# Side-chain edits in a minibinder against a Nocardia plasmid activator

The target is the plasmid replication, integration and excision activator from Nocardia. Its site combines strand, loop and helical residues, and the binder is a helical miniprotein of 72 residues.

Target sequence: MANDSKTPDIRKTFRFAVDFADFFREGLYQMGPVRPDLEYTGNPDRPGPQKRDELTGALVWKATVSDPGERNARRASYEVLLLSDTEPEPTTPEIAPGIRPIALKEVTVQPRVGGQGEFKYLTYTVRATGYATPPGSGNRSAGSSGAGKTAA

Starting binder sequence: MSLKKKIKKILKKYMKKFKKEISKKNLDKDSELWFFFEGFKKFLKKKGFEGKLSTDLRKLFEKFWEKLLKEQ

This is the structural model for those sequences.
């Protein structure tokens, strides 16, 4: 629950930009399709509206990934969030049914405490604005770190 | 002194400052982590590090934070 209803959520909006290849030094593999991240209504047969990111306002999508660089097997599979007003389209082919290597663009990580009781550990919520564009897509997707597009 | 050793010394100094400040606030672990990272981000900006957080620097930070968890 929130600590204080009058405290601004600015504290929850800080995210560290990271370079994909540096953070995921052994790559990432997506398991299954990307899907909308829907609000839970208490009934799985009646999904709520698609969530929006509190910082950017973009629609939230999720994808299950396997992270070979993570040495703790219990933490090697998790969901990443994709922030986009349109359904993200993977830029890579599958290498096996339901498995594809991916790269992500404009990646941020938000530290959080995982686990319970005495088994707490540091983990991260991973967000990106989409899949990285393959080389040769021209200059329209040159995207560096870049919240400034809407403010310019 | 090596670059890694300089960074480690700087992080130790930051950790002392952080522990002093956080002990006054009586916060839960998520809030402590938030303040630690926010202060760390401001500290990096003050030292001229803007943009992306490198994995090497992040892992040094994680070692200090894990020690903080164990001391509590």
């Amino acid at each position: 629950m929130a600590n204080d209803s009058k405290t601004p959520d600015i504290r929850k909006t800080f995210r560290f930009a990271v370079d994909f290849a540096d953070f995921f030094r052994e790559g990432l593999y997506q398991m299954g399709p990307v899907r909308p991240d829907l609000e839970y209504t208490g009934n799985p047969d009646r999904p709520g509206p698609q969530k929006r990111d509190e910082l950017t306002g973009a629609l939230v999508w999720k994808a299950t990934v396997s992270d070979p660089g993570e040495r703790n097997a219990r933490r090697a599979s998790y969901e990443v969030l994709l922030l986009s007003d349109t359904e993200p389209e993977p830029t890579t082919p599958e290498i096996a049914p339901g498995i594809r290597p991916i790269a992500l663009k404009e990646v941020t990580v938000q530290p959080r405490v995982g686990g319970q009781g005495e088994f707490k550990y540091l983990t991260y919520t991973v967000r990106a604005t989409g899949y990285a564009t393959p080389p040769g897509s021209g200059n329209r997707s040159a995207g560096s770190s870049g919240a400034g597009k809407t403010a310019a | 002194m090596s670059l890694k050793k300089k960074i480690k010394k700087i992080l130790k100094k930051y950790m002392k400052k952080f522990k002093k400040e956080i002990s006054k606030k009586n916060l839960d672990k998520d809030s402590e982590l938030w303040f630690f990272f926010e202060g760390f981000k401001k500290f990096l900006k003050k030292k001229g590090f803007e943009g992306k957080l490198s994995t090497d620097l992040r892992k040094l930070f994680e070692k200090f934070w894990e020690k903080l968890l164990k001391e509590q």

The site includes the target's hydrophobic Phe14, Phe16, Phe23, Pro111, Val113, Leu122 and Tyr124, and its charged Arg11, Asp22, Arg25 and Asp67. All structures and changes in binding described here are computational predictions, not observations. Each mutant is made from, and compared with, the best design so far, called the parent sequence.

## 1. L33Q/D56Q/R58L

Binder Leu33, in helix 2, rests against target Pro111, Arg112, Val113 and Leu122. In helix 3, Asp56 forms a salt bridge with target Arg25, and Arg58 lies on target Phe23 and Tyr124.

The mutant is expected to be a much weaker binder and is dropped. It has no reliable placement on the target. A polar amide in a hydrophobic patch and the loss of charged groups are plausible costs, but their effects cannot be separated.

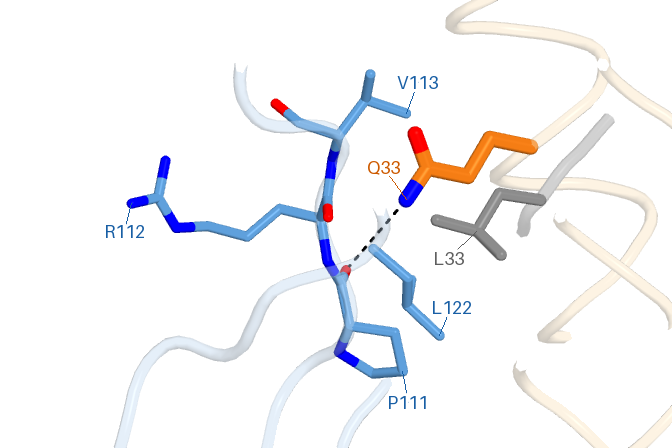
L33Q with target Pro111, Arg112, Val113 and Leu122; close-ups show the old side chain in gray, the new one in orange and target residues in blue. Here and below, any dashes link polar atoms that lie close in one sampled model; only those that persist from model to model count as bonds in the text.

## 2. K59E

Binder Lys59, in helix 3, makes no lasting contact with the target. Reversing its charge is predicted to be harmful, so lysine stays. The mutant's position on the target is uncertain, and no direct contact explains the loss.

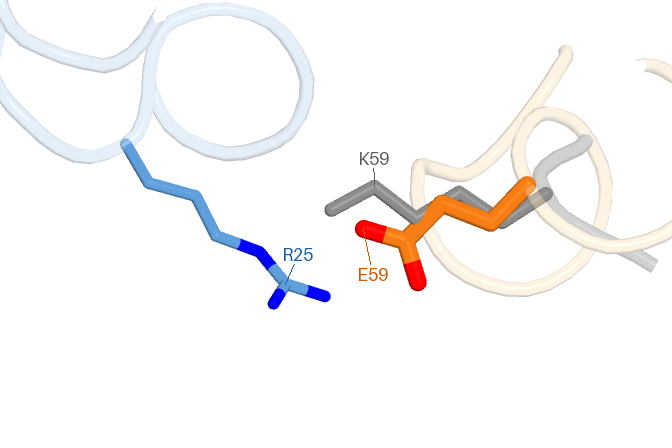
K59E with target Arg25.

## 3. L53M

Binder Leu53, in the loop before helix 3, touches target Phe16 and shares a backbone hydrogen bond with target Ala17. The modelled interface deteriorates, and the parent sequence is kept. No dependable arrangement emerges for the mutant; the more flexible methionine may support this version of the loop less well.

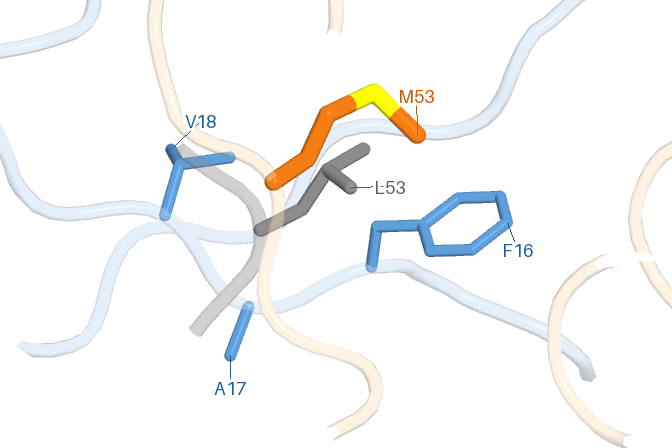
L53M laid onto the parent's pose, with target Phe16, Ala17 and Val18.

## 4. T55S

Binder Thr55, early in helix 3, hydrogen-bonds to target Asp22 through both backbone and side chain, and leans on target Arg25. The serine mutant is expected to be a weaker binder and is set aside. Its contacts cannot be assigned with confidence. Serine retains the hydroxyl, so the cost may lie in poorer local packing or a less stable helix.

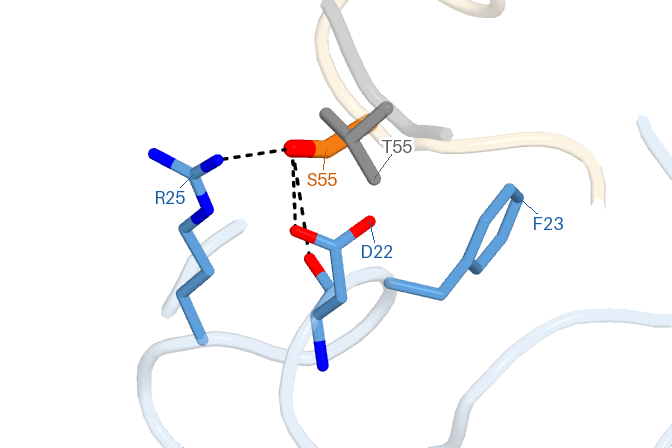
T55S with target Asp22, Phe23 and Arg25.

## 5. S31Y

Binder Ser31, in helix 2, only grazes target Asn3. The edit is predicted to be harmless but brings no advantage, and it is not retained. Tyrosine lies against target Ile10 and Arg11, while binder Trp34 and Lys41 gain hydrogen bonds to the target backbone. These peripheral additions may only repay the cost of ordering side chains and displacing water.

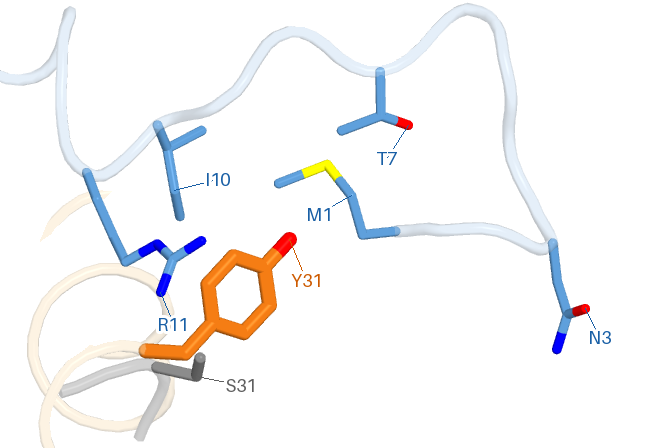
S31Y with target Met1, Asn3, Thr7, Ile10 and Arg11.

## 6. E62W

Binder Glu62, in helix 3, contacts target Leu122 and Tyr124 and hydrogen-bonds to the latter. With tryptophan, the modelled interface deteriorates sharply, and the edit is rejected. The mutant settles into no trustworthy orientation. The bulky indole may not fit here, and it cannot accept a hydrogen bond as the carboxylate does.

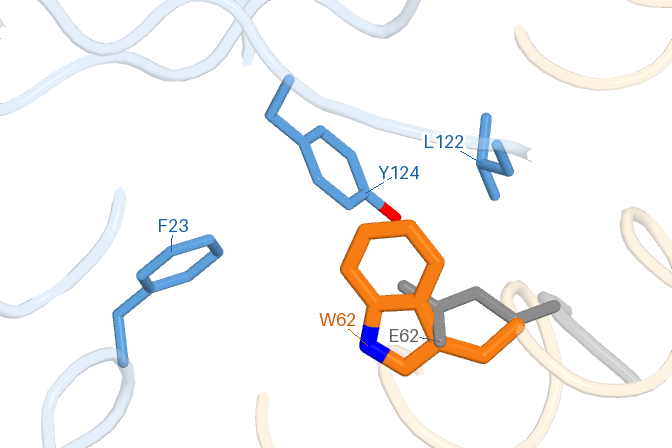
E62W laid onto the parent's pose, with target Phe23, Leu122 and Tyr124.

## 7. L33V/G51F

Binder Leu33 covers target Pro111, Arg112, Val113 and Leu122, whereas Gly51, in the binder's loop, has no regular partner. This mutant is expected to be a much stronger binder and becomes the parent sequence.

Val33 keeps target Pro111 and Leu122, Phe51 meets target Phe16, and the binder shifts on the site. Binder Lys29 now touches target Val113, Asp30 trades packing on that valine for a hydrogen bond to its backbone, and Phe37 reaches target Tyr124. Binder Lys41 leaves target Phe16, and Lys52 leaves target Ala17. The new ring probably buries more hydrophobic surface while the smaller valine lets helix 2 reseat, but neither edit is tested alone.

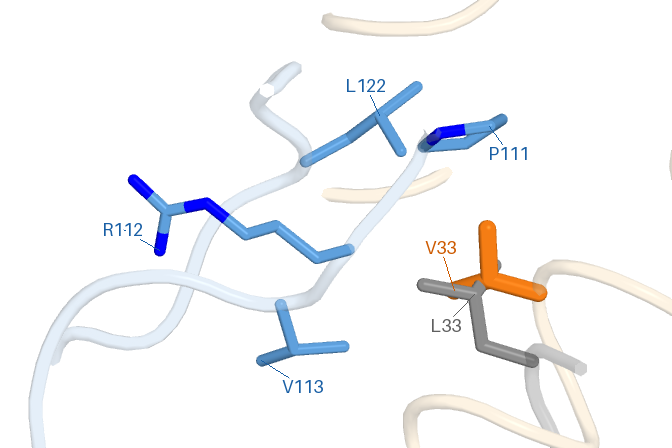
L33V with target Pro111, Arg112, Val113 and Leu122.

## 8. E38V

Binder Glu38, in helix 2, sits against target Phe14. The edit is predicted to be helpful and is carried forward. Valine touches the same ring, so the gain likely comes from a better chemical match: a nonpolar side chain covers the phenyl group without drawing a charge out of water.

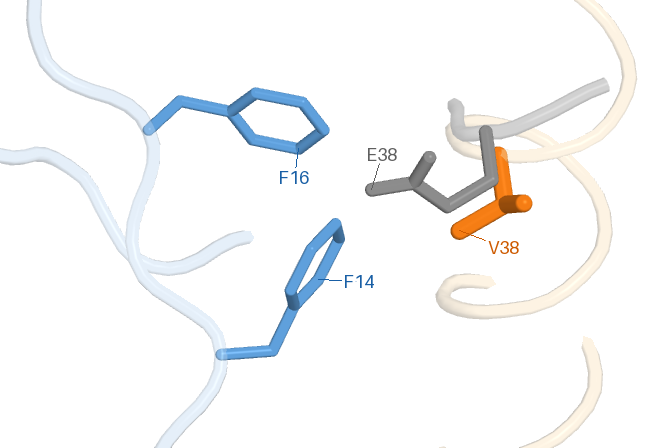
E38V with target Phe14 and Phe16.

## 9. R58E

Binder Arg58 now lies on target Phe23 and Tyr124, hydrogen-bonds to the Phe23 backbone and forms a salt bridge with target Asp67. The charge reversal is predicted to be very harmful, and arginine is retained.

Glutamate still touches both rings but makes neither polar interaction, and binder Thr55 loses its hydrogen bond to the backbone of target Arg25. Packing alone appears insufficient here, and an acid near target Asp67 may add repulsion.

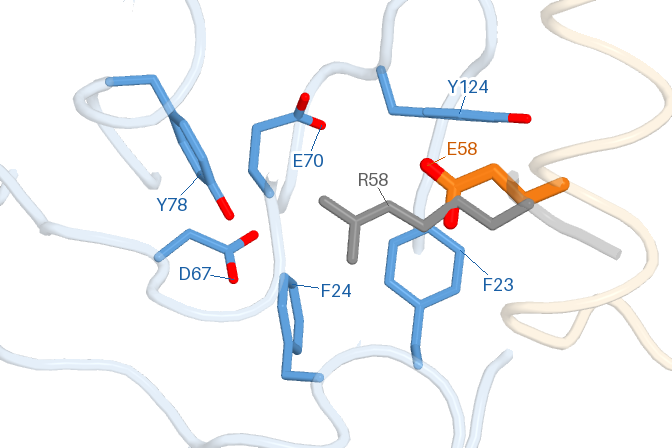
R58E with target Phe23, Phe24, Asp67, Glu70, Tyr78 and Tyr124.

## 10. F37L

Binder Phe37, in helix 2, spans target Phe16, Pro111, Leu122 and Tyr124. The modelled interface deteriorates greatly, so the parent sequence stands. Leucine reaches only target Phe16 and Pro111, although binder Leu53 picks up target Tyr124. The breadth of the aromatic ring seems necessary to bridge this hydrophobic surface.

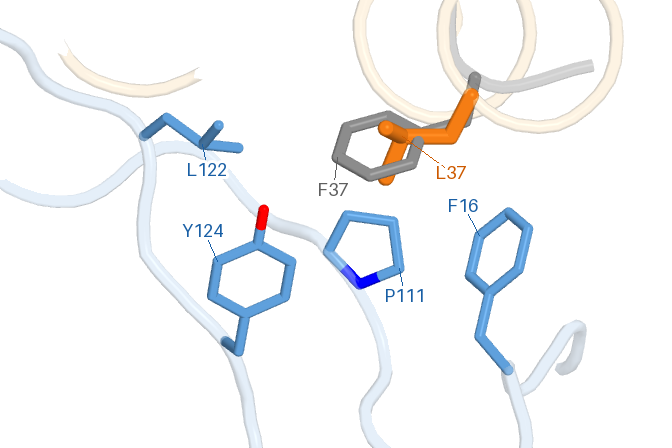
F37L with target Phe16, Pro111, Leu122 and Tyr124.

## 11. K29R

Binder Lys29, in helix 2, rests on target Val113. Predicted binding is essentially unchanged, and lysine stays. Arginine makes the same contact, probably because either aliphatic stem serves against a valine, which offers the charged tip no partner.

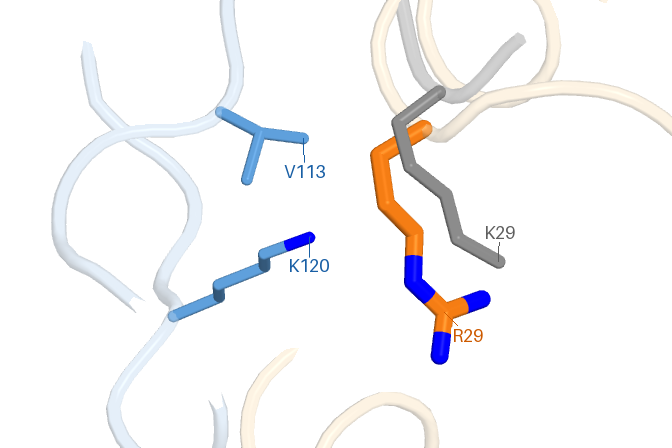
K29R with target Val113 and Lys120.

## 12. F37M/F51Y/L53I

Binder Phe37 contacts target Phe16, Pro111, Leu122 and Tyr124. In the loop, Phe51 also meets target Phe16, and Leu53 now touches target Val18 and Phe23.

The mutant is expected to be a far weaker binder and is discarded. It cannot be placed reliably on the site. Losing the ring at position 37 is a plausible cause, given F37L, but the added hydroxyl at 51 and altered branching at 53 may contribute.

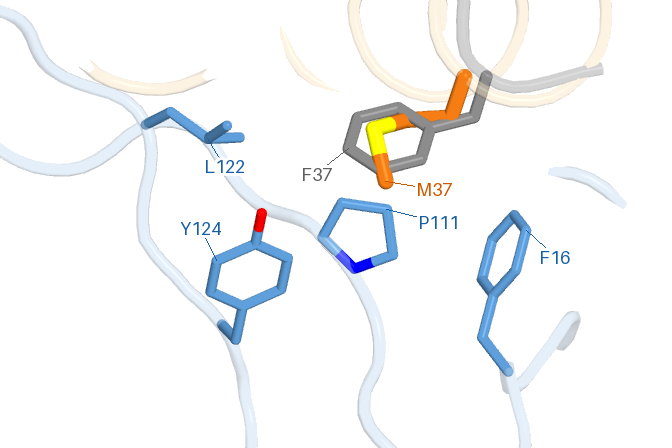
F37M with target Phe16, Pro111, Leu122 and Tyr124.

## 13. S54D

Binder Ser54, just before helix 3, makes only marginal contact with target Asp22 and Phe23. The modelled interface improves, and the edit joins the parent sequence. Aspartate lies against target Asp22, a pairing of like charges that does not explain the gain. One possibility is that it caps the start of helix 3 and steadies the neighbouring contacts.

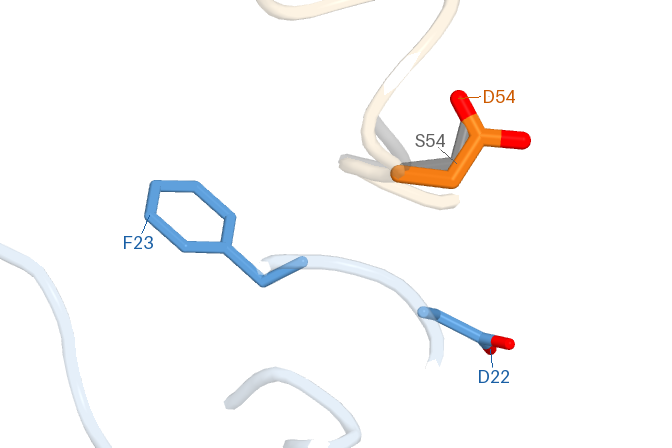
S54D with target Asp22 and Phe23.

## 14. L53M

This edit recurs in a loop that now carries Phe51 and Asp54, with binder Leu53 against target Val18 and Phe23. Here it is predicted to be harmless, though without benefit, and is not adopted. Methionine reaches target Phe16, Phe23, Val109 and Tyr124. The contrast with mutant 3 suggests that tolerance at this position depends on the surrounding residues and on how the binder sits.

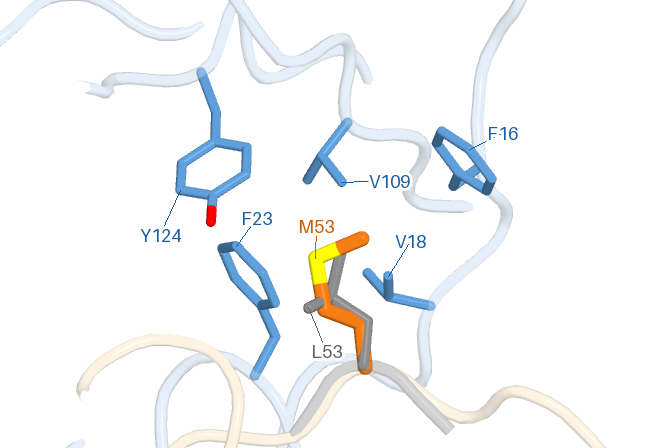
L53M with target Phe16, Val18, Phe23, Val109 and Tyr124.

## 15. D30E/L53V/T55A

Binder Asp30, in helix 2, hydrogen-bonds to the backbone of target Val113, and Leu53 touches target Val18 and Phe23. Binder Thr55 hydrogen-bonds to the target backbone at Asp22, Phe23 and Arg25, and rests on Arg25. Together the edits are predicted to be helpful, and all three are carried forward.

Glu30 keeps the hydrogen bond and adds packing against target Arg112 and Val113, while Val53 contacts target Phe16 and Phe23. Ala55 gives up the hydroxyl's bonds but preserves the backbone bond to target Asp22 and the contact with Arg25. Among other adjustments, binder Ser31 gains a hydrogen bond to target Arg11, and Lys52 loses a salt bridge with target Asp22. Glutamate's reach and alanine's preference for helices may both help, though no edit can be credited individually.

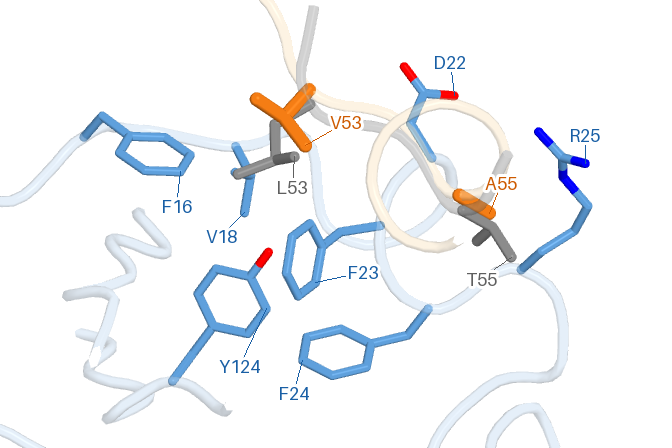
T55A and L53V with target Phe16, Val18, Asp22, Phe23, Arg25 and Tyr124.

## 16. F51L/D56N/F61Y

Binder Phe51 lies on target Phe16, Asp56 pairs with target Arg25, and Phe61, in helix 3, just brushes target Leu122 and Tyr124. The modelled interface deteriorates markedly, and none of the edits is kept.

Leu51 still touches target Phe16, Asn56 replaces the salt bridge with a hydrogen bond, and Tyr61 remains marginal. Binder Phe37 loses target Tyr124, which Val53 gains. Loss of the aromatic pair or the charge pair could be responsible, as could the added hydroxyl.

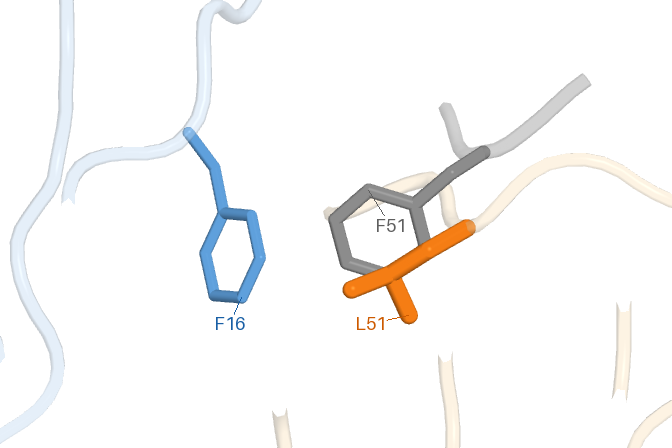
F51L with target Phe16.

## 17. Q72N

Gln72, the binder's C-terminal residue, lightly skims target Gly117. The mutant is expected to bind about as well as the parent sequence, which is retained. The shorter asparagine has no persistent partner, suggesting that this terminus contributes little.

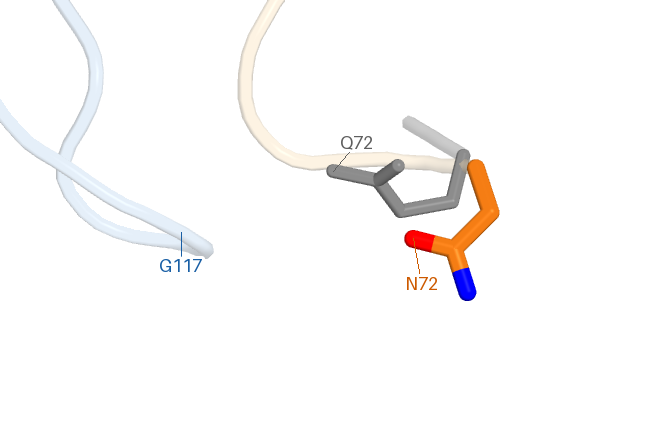
Q72N with target Gly117.

## 18. V38I/A55Y

Binder Val38 touches target Phe14, while Ala55 shares a backbone hydrogen bond with target Asp22 and contacts Arg25. The pair is predicted to be neutral and is not taken up.

Both new residues preserve those contacts, and Tyr55 also touches target Gly69 and hydrogen-bonds to its backbone. Binder Lys59 gains a hydrogen bond there and a salt bridge with target Glu70, while Asp54 leaves target Asp22. The added polar contacts may be worth little in competition with water, or the edits may offset each other.

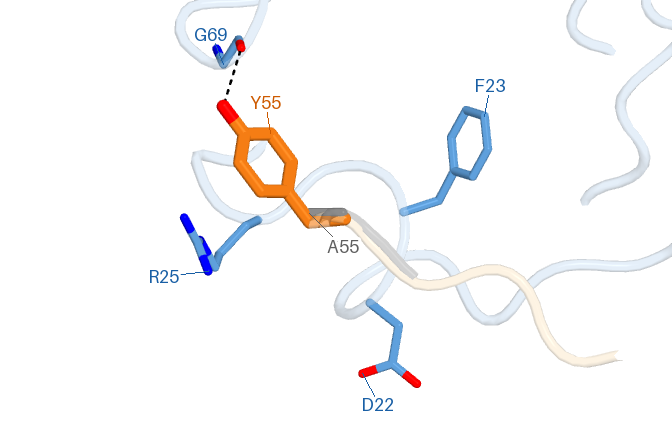
A55Y with target Asp22, Phe23, Arg25 and Gly69.

## Final design

The best design is mutant 15, which carries D30E/L33V/E38V/G51F/L53V/S54D/T55A. It is expected to be a much stronger binder than the starting design, and its interface is modelled with confidence.

Final binder sequence: MSLKKKIKKILKKYMKKFKKEISKKNLDKESEVWFFFVGFKKFLKKKGFEFKVDADLRKLFEKFWEKLLKEQ

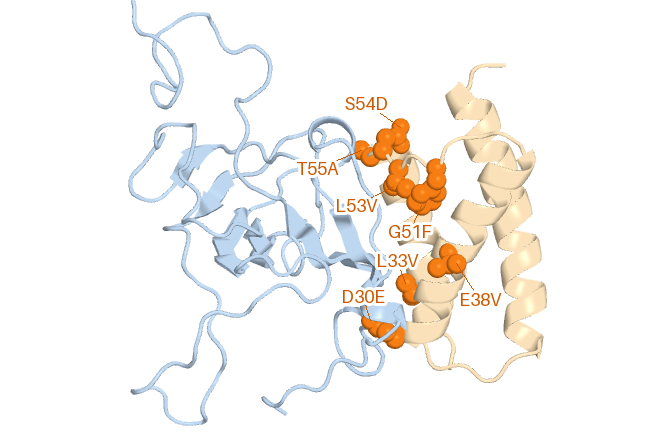
The whole final complex, with the target in pale blue, the binder in pale orange and side chains that differ from the start as orange spheres.

## What the target wants from a binder

The predictions favor a hydrophobic core built around binder Phe37, whose ring spans target Phe14, Phe16, Pro111, Leu122 and Tyr124. Binder position 38 prefers a nonpolar residue to an acid against target Phe14. A compact Val33 beside target Pro111 and an aromatic Phe51 on target Phe16 are favored as a pair. Binder Trp34 and Trp65 extend this surface, although neither is tested.

Among polar contacts, the clearest preference is for binder Arg58, which engages target Asp67 and the Phe23 backbone. Binder Asp56 opposite target Arg25 seems worth keeping, though it is only changed alongside other edits. Aspartate is favored at binder position 54, and Glu30, Val53 and Ala55 are favored together, with position 55 holding target Asp22 through its backbone.

The predictions argue against removing the ring at binder position 37, placing an acid at 58 or 59, or introducing tryptophan at 62, and against serine at 55 in the starting context. Extra contacts at the rim, such as those from tyrosine at 31 or 55, bring no predicted gain in the mutants that carry them.